Q: The target is a STAS domain-containing protein from Sphingobacteriaceae: MEAARITQAQLEEVFSTSAGAVYQSDAERCLYIDFAGKHTKLNFLCLVRLKTAVEKVDIEKMLLDAAAPDLEIISICACEHCFVLDATGILALRELLQGAFVMFKLNHLIKDCLYRLPGSFCI

The starting minibinder is: QSFIEEYVEKAQRILEELDEEDEDDDELKIILGAAGGPPIVFIAKTISQIEEAVEALEKLLEEAEENGNPILIHVKDKKGRKYLVVAAQ

Predicted structure:
């Protein structure tokens, strides 16, 4: 491995929306998420925890209950990373993460074809 | 082997028909093929559309493992992903 050559240009975009993007670095074996003005490095498990935490937020209560706080604090993996988001931000992050995980599944299936089936090739 | 060559020719014709420079901006193009049937083309702009393509690919892979038929997978995004033709055992 060329361990010393990790740069932003070596990141592979997994999925993006108008609100942000998720990237993968094979060289670092990590992920990045750009969202809410932050560029956050995390591993796959932390990204799963982020998705779970964001999905648990009760958006309906945030929007309909006048006594509910307008902002949610999302903190993951004790990683010093947190997001402070309103309901629109929560929905935007949900969309970004949903798309990223669909793309991870697609990419995984393609990779499995290359390794499992004899006679496979790229054109 | 000639079976695979036929799929490659069909895929290349579809790619040539779809390969317009203005059509490559922000959509994901997925082409799935199975022996004996026409290729299925997804032009996916939404998460739901990508999910439909993933589900179709899962089904084709299960069928290919069971029946030995070749499949074709081509994925192209704005970053120019590789595609593959997969022959089942």
């Amino acid at each position: 491995m060329e361990a010393a050559r990790i740069t932003q240009a070596q990141l592979e975009e997994v999925f993006s929306t108008s609100a942000g993007a998720v990237y993968q670095s094979d060289a670092e074996r990590c992920l990045y998420i750009d969202f809410a003005g932050k560029h956050t490095k995390l591993n796959f498990l932390c990204l799963v925890r982020l998705k779970t935490a964001v999905e648990k937020v009760d958006i309906e209560k945030m929007l309909l209950d006048a006594a509910a706080p307008d902002l949610e604090i999302i903190s993951i993996c004790a990683c010093e990373h947190c997001f402070v988001l309103d309901a629109t931000g929560i929905l935007a992050l949900r969309e970004l993460l949903q798309g990223a995980f669909v793309m991870f599944k697609l990419n995984h299936l393609i990779k499995d074809c290359l390794y499992r089936l004899p006679g496979s090739f790229c054109i | 082997q000639s079976f695979i060559e036929e799929y490659v020719e069909k895929a290349q014709r579809i790619l040539e028909e779809l390969d317009e420079e203005d059509e490559d901006d922000d959509e994901l193009k997925i082409i799935l093929g199975a022996a004996g049937g026409p290729p299925i083309v997804f032009i996916a702009k939404t998460i739901s559309q990508i999910e439909e393509a993933v589900e179709a690919l899962e089904k084709l892979l299960e069928e290919a493992e069971e029946n030995g038929n070749p499949i074709l997978i081509h994925v192209k995004d704005k970053k120019g992903r590789k595609y593959l033709v997969v022959a089942a055992q």

A: All structures and binding outcomes here are predictions from a model, not measurements.

Q: What do the binder replacements Ile50→Arg and Glu51→Arg do? In its second helix, Ile50 rests against target Val102 and Met103, and Glu51 against Val102.

A: The computed outcome is essentially unchanged, so the starting design remains the template. Arg50 reaches target Phe15 and Met103, and Arg51 keeps Val102. Arginine's long hydrocarbon stem may substitute for the old packing.

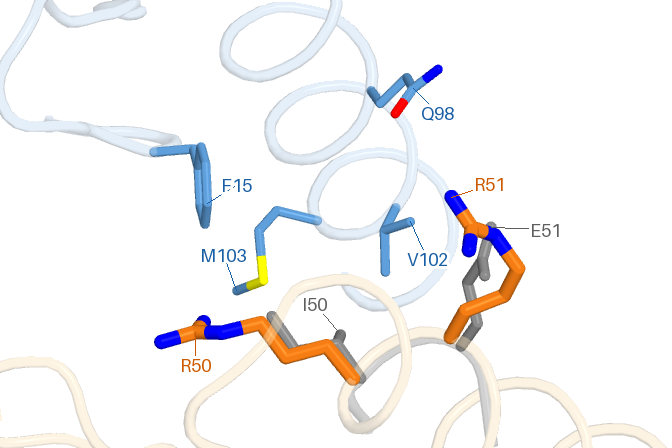
Ile50→Arg and Glu51→Arg near Phe15, Val102 and Met103, with old side chains gray, new ones orange and target residues blue. The close-ups each come from a single predicted structure, whose polar contacts are dashed; some don't hold up in repeat predictions, and the text doesn't count them.

Q: What about Val54→Phe, Glu58→Tyr, Ile73→Ser and Lys78→Ala? Val54 contacts target Lys105 and Leu106, Glu58 pairs with Lys105 and touches Leu109, Ile73 meets Cys113, and Lys78 grazes Glu13 and Ser16.

A: This variant is far less likely to bind, by the model, which cannot place it reliably. Two aromatic rings may crowd the target helix, and tyrosine cannot preserve the salt bridge.

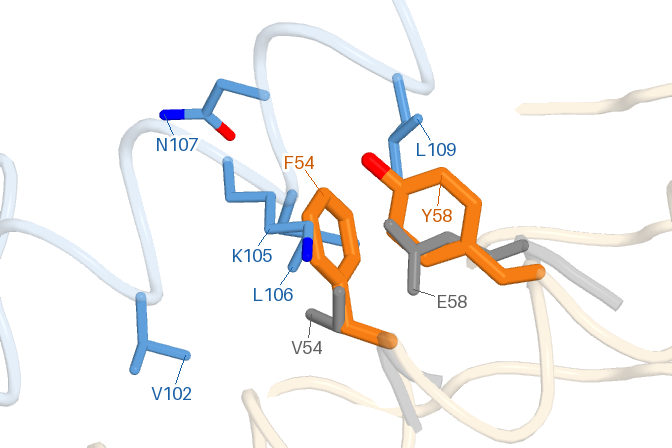
Val54→Phe and Glu58→Tyr, overlaid on the template's pose, near Lys105, Leu106 and Leu109.

Q: And Ile30→Val, Glu65→Gln, Val75→Leu and Val85→Leu? Glu65 forms a salt bridge with target Arg116. In the binder's sheet, Val75 contacts Ile110, while Ile30 brushes Leu106 and Val85 brushes Ser120 and Phe121.

A: The set is computed to be unfavorable. Leu75 keeps Ile110 and Leu85 gains Cys113 and Leu114, but Val30 loses contact and neutral Gln65 only skims Arg116 and Leu117. The lost charge pair may outweigh the new packing.

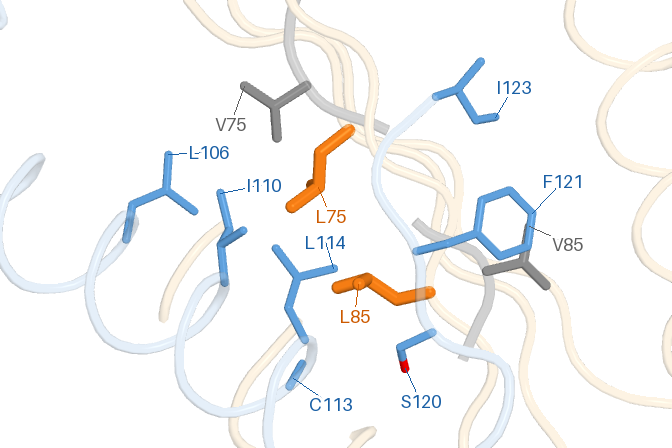
Val85→Leu and Val75→Leu near Ile110, Cys113 and Leu114.

Q: How do Val54→Trp and Ala87→Trp fare? Val54 sits against target Lys105 and Leu106, and Ala87, in the fourth strand, lightly touches Leu117 and Pro118.

A: They are computed to be strongly unfavorable, with no dependable bound arrangement. Both large rings tried at position 54 accompany this result, suggesting limited room, though Trp87 could contribute.

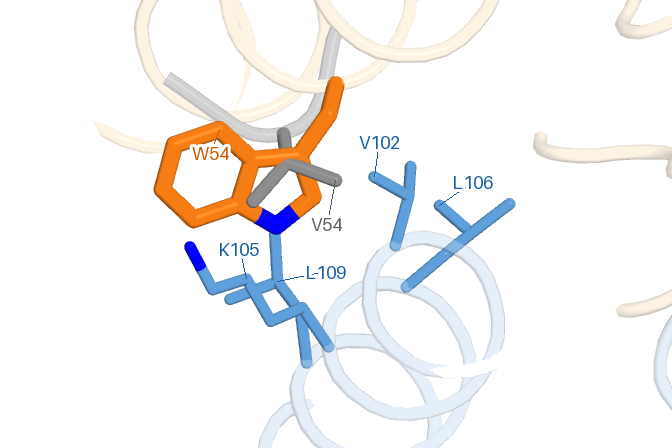
Val54→Trp near Val102, Lys105, Leu106 and Leu109.

Q: What of Glu27→Leu, Ile50→Met, Lys79→His and Ala87→Leu? Glu27 has no consistent partner, Ile50 contacts target Val102 and Met103, loop residue Lys79 leans on Glu13, and Ala87 grazes Leu117 and Pro118.

A: By the model, this variant is more likely to bind, and it becomes the template. Met50 adds Phe15 to the old contacts, Leu27 brushes Phe15, His79 hydrogen-bonds to Glu13, and Leu87 meets Cys113. Better coverage of nonpolar surface probably helps, but no single replacement can be credited.

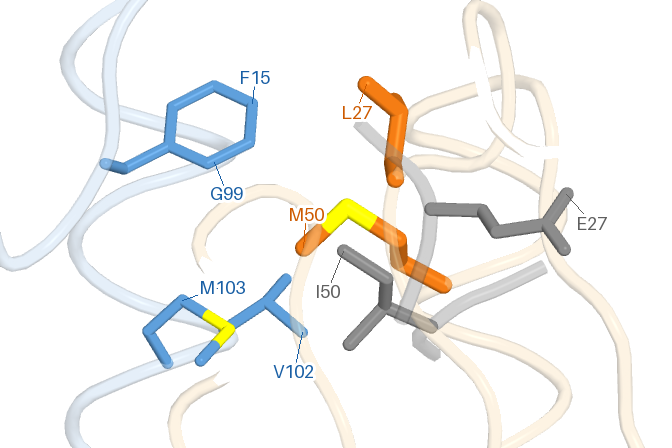
Ile50→Met and Glu27→Leu near Phe15, Val102 and Met103.

Q: What happens with Leu28→Tyr and Gln89→Glu? Leu28, in the first strand, nestles against target Met103 and Leu106, while Gln89 makes no lasting contact.

A: The pair is computed to be unfavorable. Tyr28 keeps Met103 but loses Leu106, and Glu89 finds no partner. A flat, polar-tipped ring may fit this greasy patch less well than leucine.

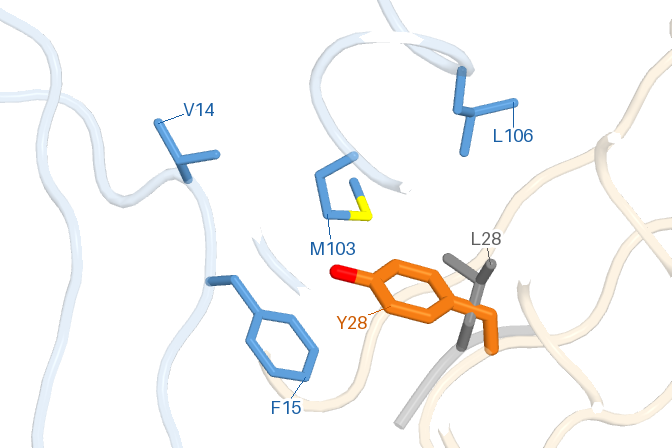
Leu28→Tyr near Phe15, Met103 and Leu106.

Q: And Leu57→Asp, Lys78→Glu, His79→Arg and Val85→Lys? Leu57 grazes target Leu106, Lys78 and His79 hydrogen-bond to Ser16 and Glu13 respectively, and Val85 contacts Ile110.

A: Binding is much less likely, by the model, and no clear complex emerges. Positions 57 and 85 now put charges beside nonpolar residues, where shedding water is probably costly. The loop's hydrogen bonds may suffer too.

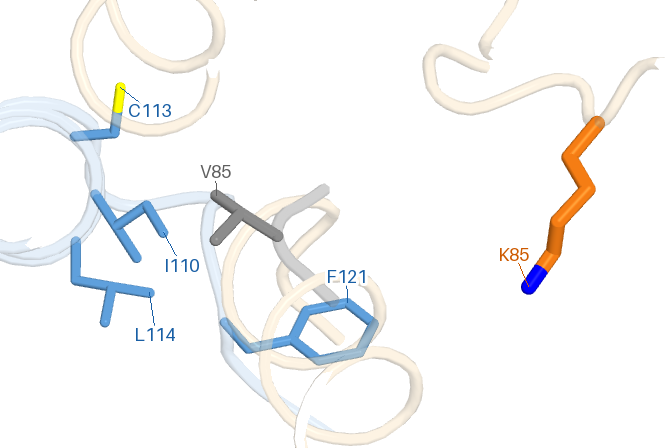
Val85→Lys, overlaid on the template's pose, near Ile110, Cys113 and Leu114.

Q: What about Leu28→Ile and Ile47→Phe? Leu28 contacts target Met103 and Leu106, and Ile47 sits among Phe15, Glu95, Gln98 and Gly99.

A: These are computed to be highly unfavorable, leaving the binder's placement uncertain. Both remain hydrophobic, so shape is the likely problem: phenylalanine may overfill the site at Gly99, and isoleucine branches closer to the backbone than leucine.

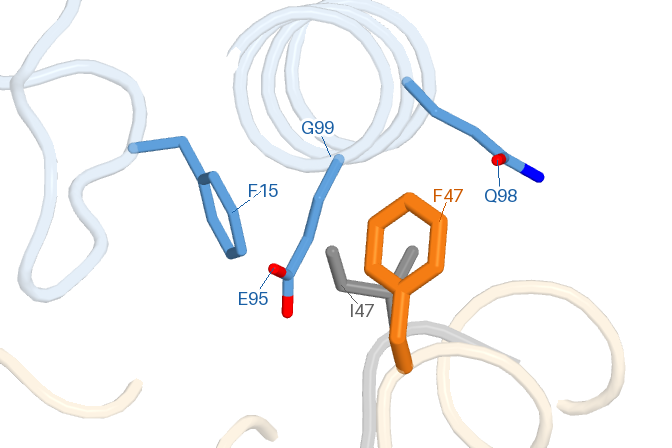
Ile47→Phe near Phe15, Glu95, Gln98 and Gly99.

Q: How about Leu18→Val and Leu61→Ile? Leu18, in the first helix, has no steady target partner, and Leu61 touches target Cys113.

A: The variant is computed to be favorable and becomes the template. Ile61 still touches Cys113 and Val18 still has no partner, so the contacts do not explain the gain.

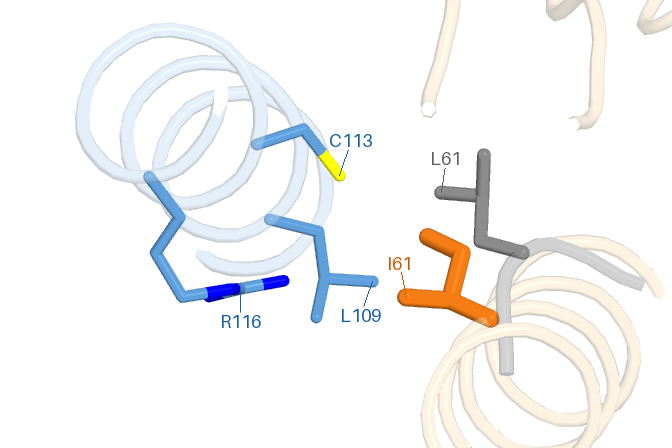
Leu61→Ile near Leu109, Cys113 and Arg116.

Q: What do Val85→Ala and Val86→Pro do? Val85 lies against target Cys113 and Leu114, and Val86 makes a backbone hydrogen bond to Ser120.

A: The model makes this variant less likely to bind. Ala85 scarcely reaches its partners, and Pro86 loses contact. Alanine probably leaves a gap, while proline lacks the backbone NH and may distort the strand.

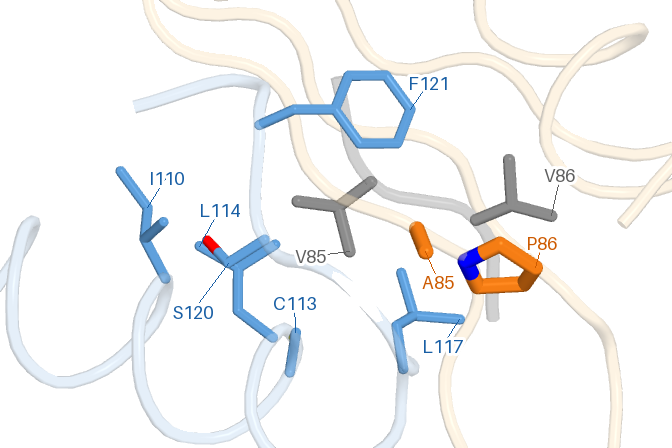
Val85→Ala and Val86→Pro near Cys113, Leu114 and Ser120.

Q: And Val8→Thr, Glu58→Lys, Glu65→Lys and Leu84→Met? Val8 contacts target Phe121, Leu84 contacts Ile123, and the glutamates pair with Lys105 and Arg116 respectively.

A: Together they are computed to be unfavorable. Thr8 loses contact and Met84 shifts to Phe121. Lys58 and Lys65 now face positive charges, and that repulsion probably outweighs new salt bridges from Lys65 to target Asp112 and from binder Glu55 to Lys105.

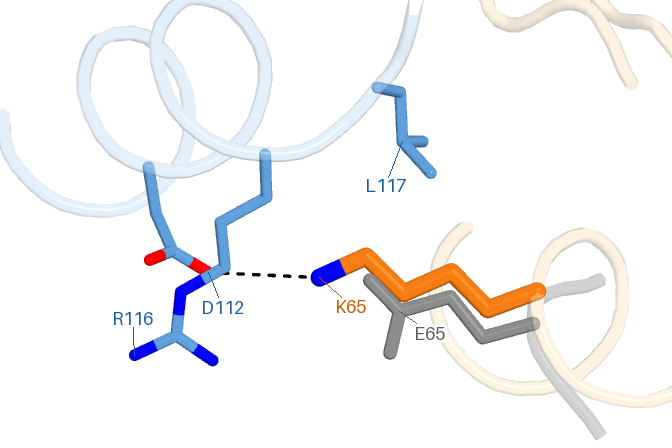
Glu65→Lys near Asp112, Arg116 and Leu117.

Q: What of Glu51→Gln and Tyr83→Gln? Glu51 hydrogen-bonds to target Gln98 and touches Val102, while Tyr83 rests on Ile110 and Cys122.

A: This variant is more likely to bind, by the model, and is the new template. Gln51 keeps only Val102, and Gln83 just brushes the old partners. However, binder Val8 gains Ile123, Val85 gains Ile110, and Ala88 forms a backbone hydrogen bond with Gly119. Removing the ring may let the target's tail settle against the fourth strand.

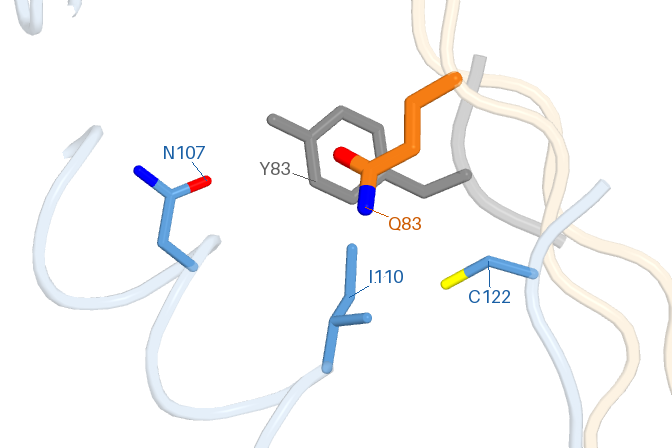
Tyr83→Gln near Asn107, Ile110 and Cys122.

Q: How do Ile31→Val and Glu65→Asp fare? Ile31 has no regular target contact, while Glu65 pairs with target Arg116 and touches Leu117.

A: They are computed to be unfavorable. Val31 stays unengaged, Asp65 hardly reaches Arg116, and binder Ala88 loses its backbone bonds to Gly119 and Ser120. Aspartate keeps the charge but appears too short.

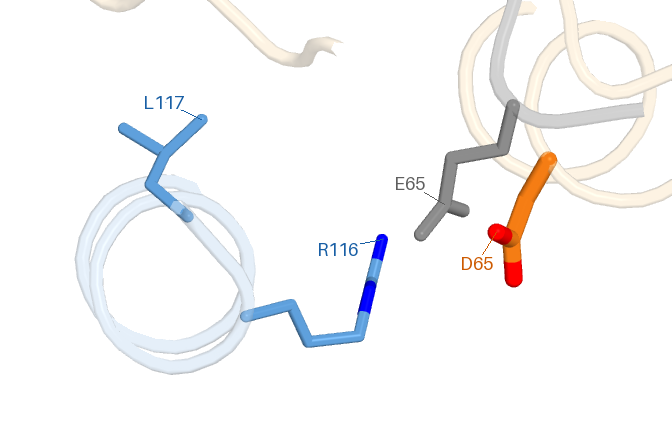
Glu65→Asp near Arg116 and Leu117.

Q: What about Ile30→Asp and Leu57→Gln? Both original residues lightly touch target Leu106.

A: The variant is far less likely to bind, by the model, with no trustworthy placement. Despite their slight target contact, these hydrophobic residues may support the binder's core, which polar replacements would disturb.

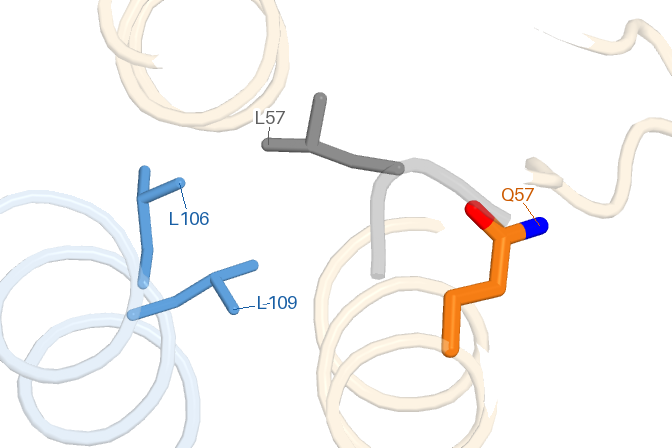
Leu57→Gln, overlaid on the template's pose, near Leu106 and Leu109.

Q: And Ile30→Ala with Val86→Pro? Ile30 grazes target Leu106, and Val86 both rests on Phe121 and pairs with its backbone.

A: The combination is computed to be very unfavorable. Ala30 loses contact, Pro86 only skims Leu117, and binder Ile4 and Val8 let go of the target's tail. Proline probably interrupts strand pairing, while alanine may hollow the core.

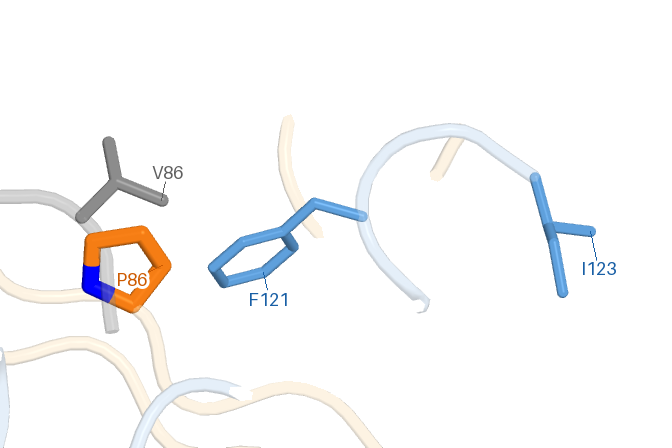
Val86→Pro near Phe121 and Ile123.

Q: What happens with Val54→Gly and Glu65→Lys? Val54 contacts target Val102, Lys105 and Leu106, and Glu65 engages Arg116 and Leu117.

A: Binding becomes far less likely, by the model. Gly54 just brushes Lys105, and Lys65 just brushes Arg116. Glycine removes packing and may loosen the helix, while lysine forfeits the salt bridge.

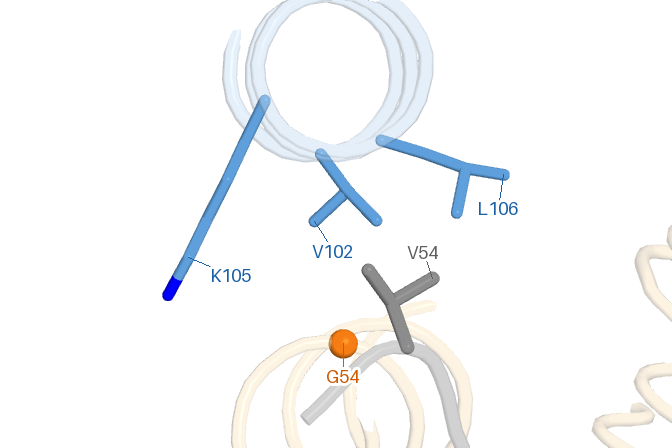
Val54→Gly near Val102, Lys105 and Leu106.

Q: Which design is best overall?

A: The template carrying Leu18→Val, Glu27→Leu, Ile50→Met, Glu51→Gln, Leu61→Ile, Lys79→His, Tyr83→Gln and Ala87→Leu has a confidently predicted interface and is far more likely to bind than the start, by the model. Its sequence is: QSFIEEYVEKAQRILEEVDEEDEDDDLLKIILGAAGGPPIVFIAKTISQMQEAVEALEKLIEEAEENGNPILIHVKDKHGRKQLVVLAQ

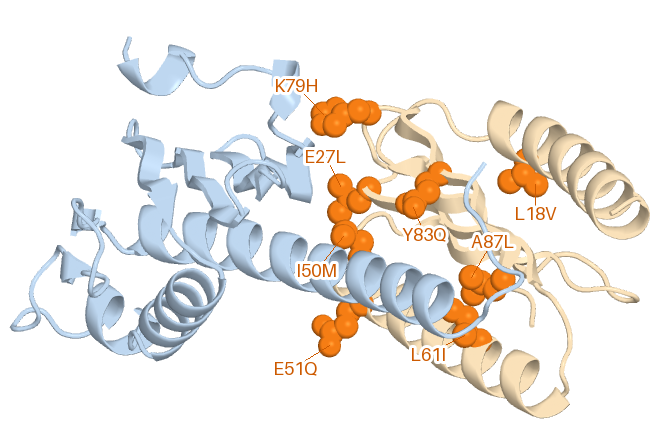
The final complex, with the target pale blue, the binder pale orange and side chains that differ from the start as orange spheres.

Q: What does this target want from a binder?

A: The predictions favor aliphatic side chains along the target helix from Glu95 to Leu114: binder Leu28, Ile47, Met50, Val54, Ile61, Val85 and Leu87, backed by hydrophobic residues at 30 and 57. Glutamates at binder positions 58 and 65 suit target Lys105 and Arg116, while binder Lys78 and His79 supply hydrogen bonds to Ser16 and Glu13. The target's tail, Gly119 to Ile123, pairs with the binder's backbone at 84, 86 and 88 and is covered by binder Ile4 and Val8.

Because replacements came in groups, the cautions are inferences. The predictions argue against aromatic rings at binder positions 28, 47 and 54, glycine at 54, polar residues at 30 and 57, lysine at 58 or 85, proline at 86, and shortening, neutralizing or reversing the charge of Glu65.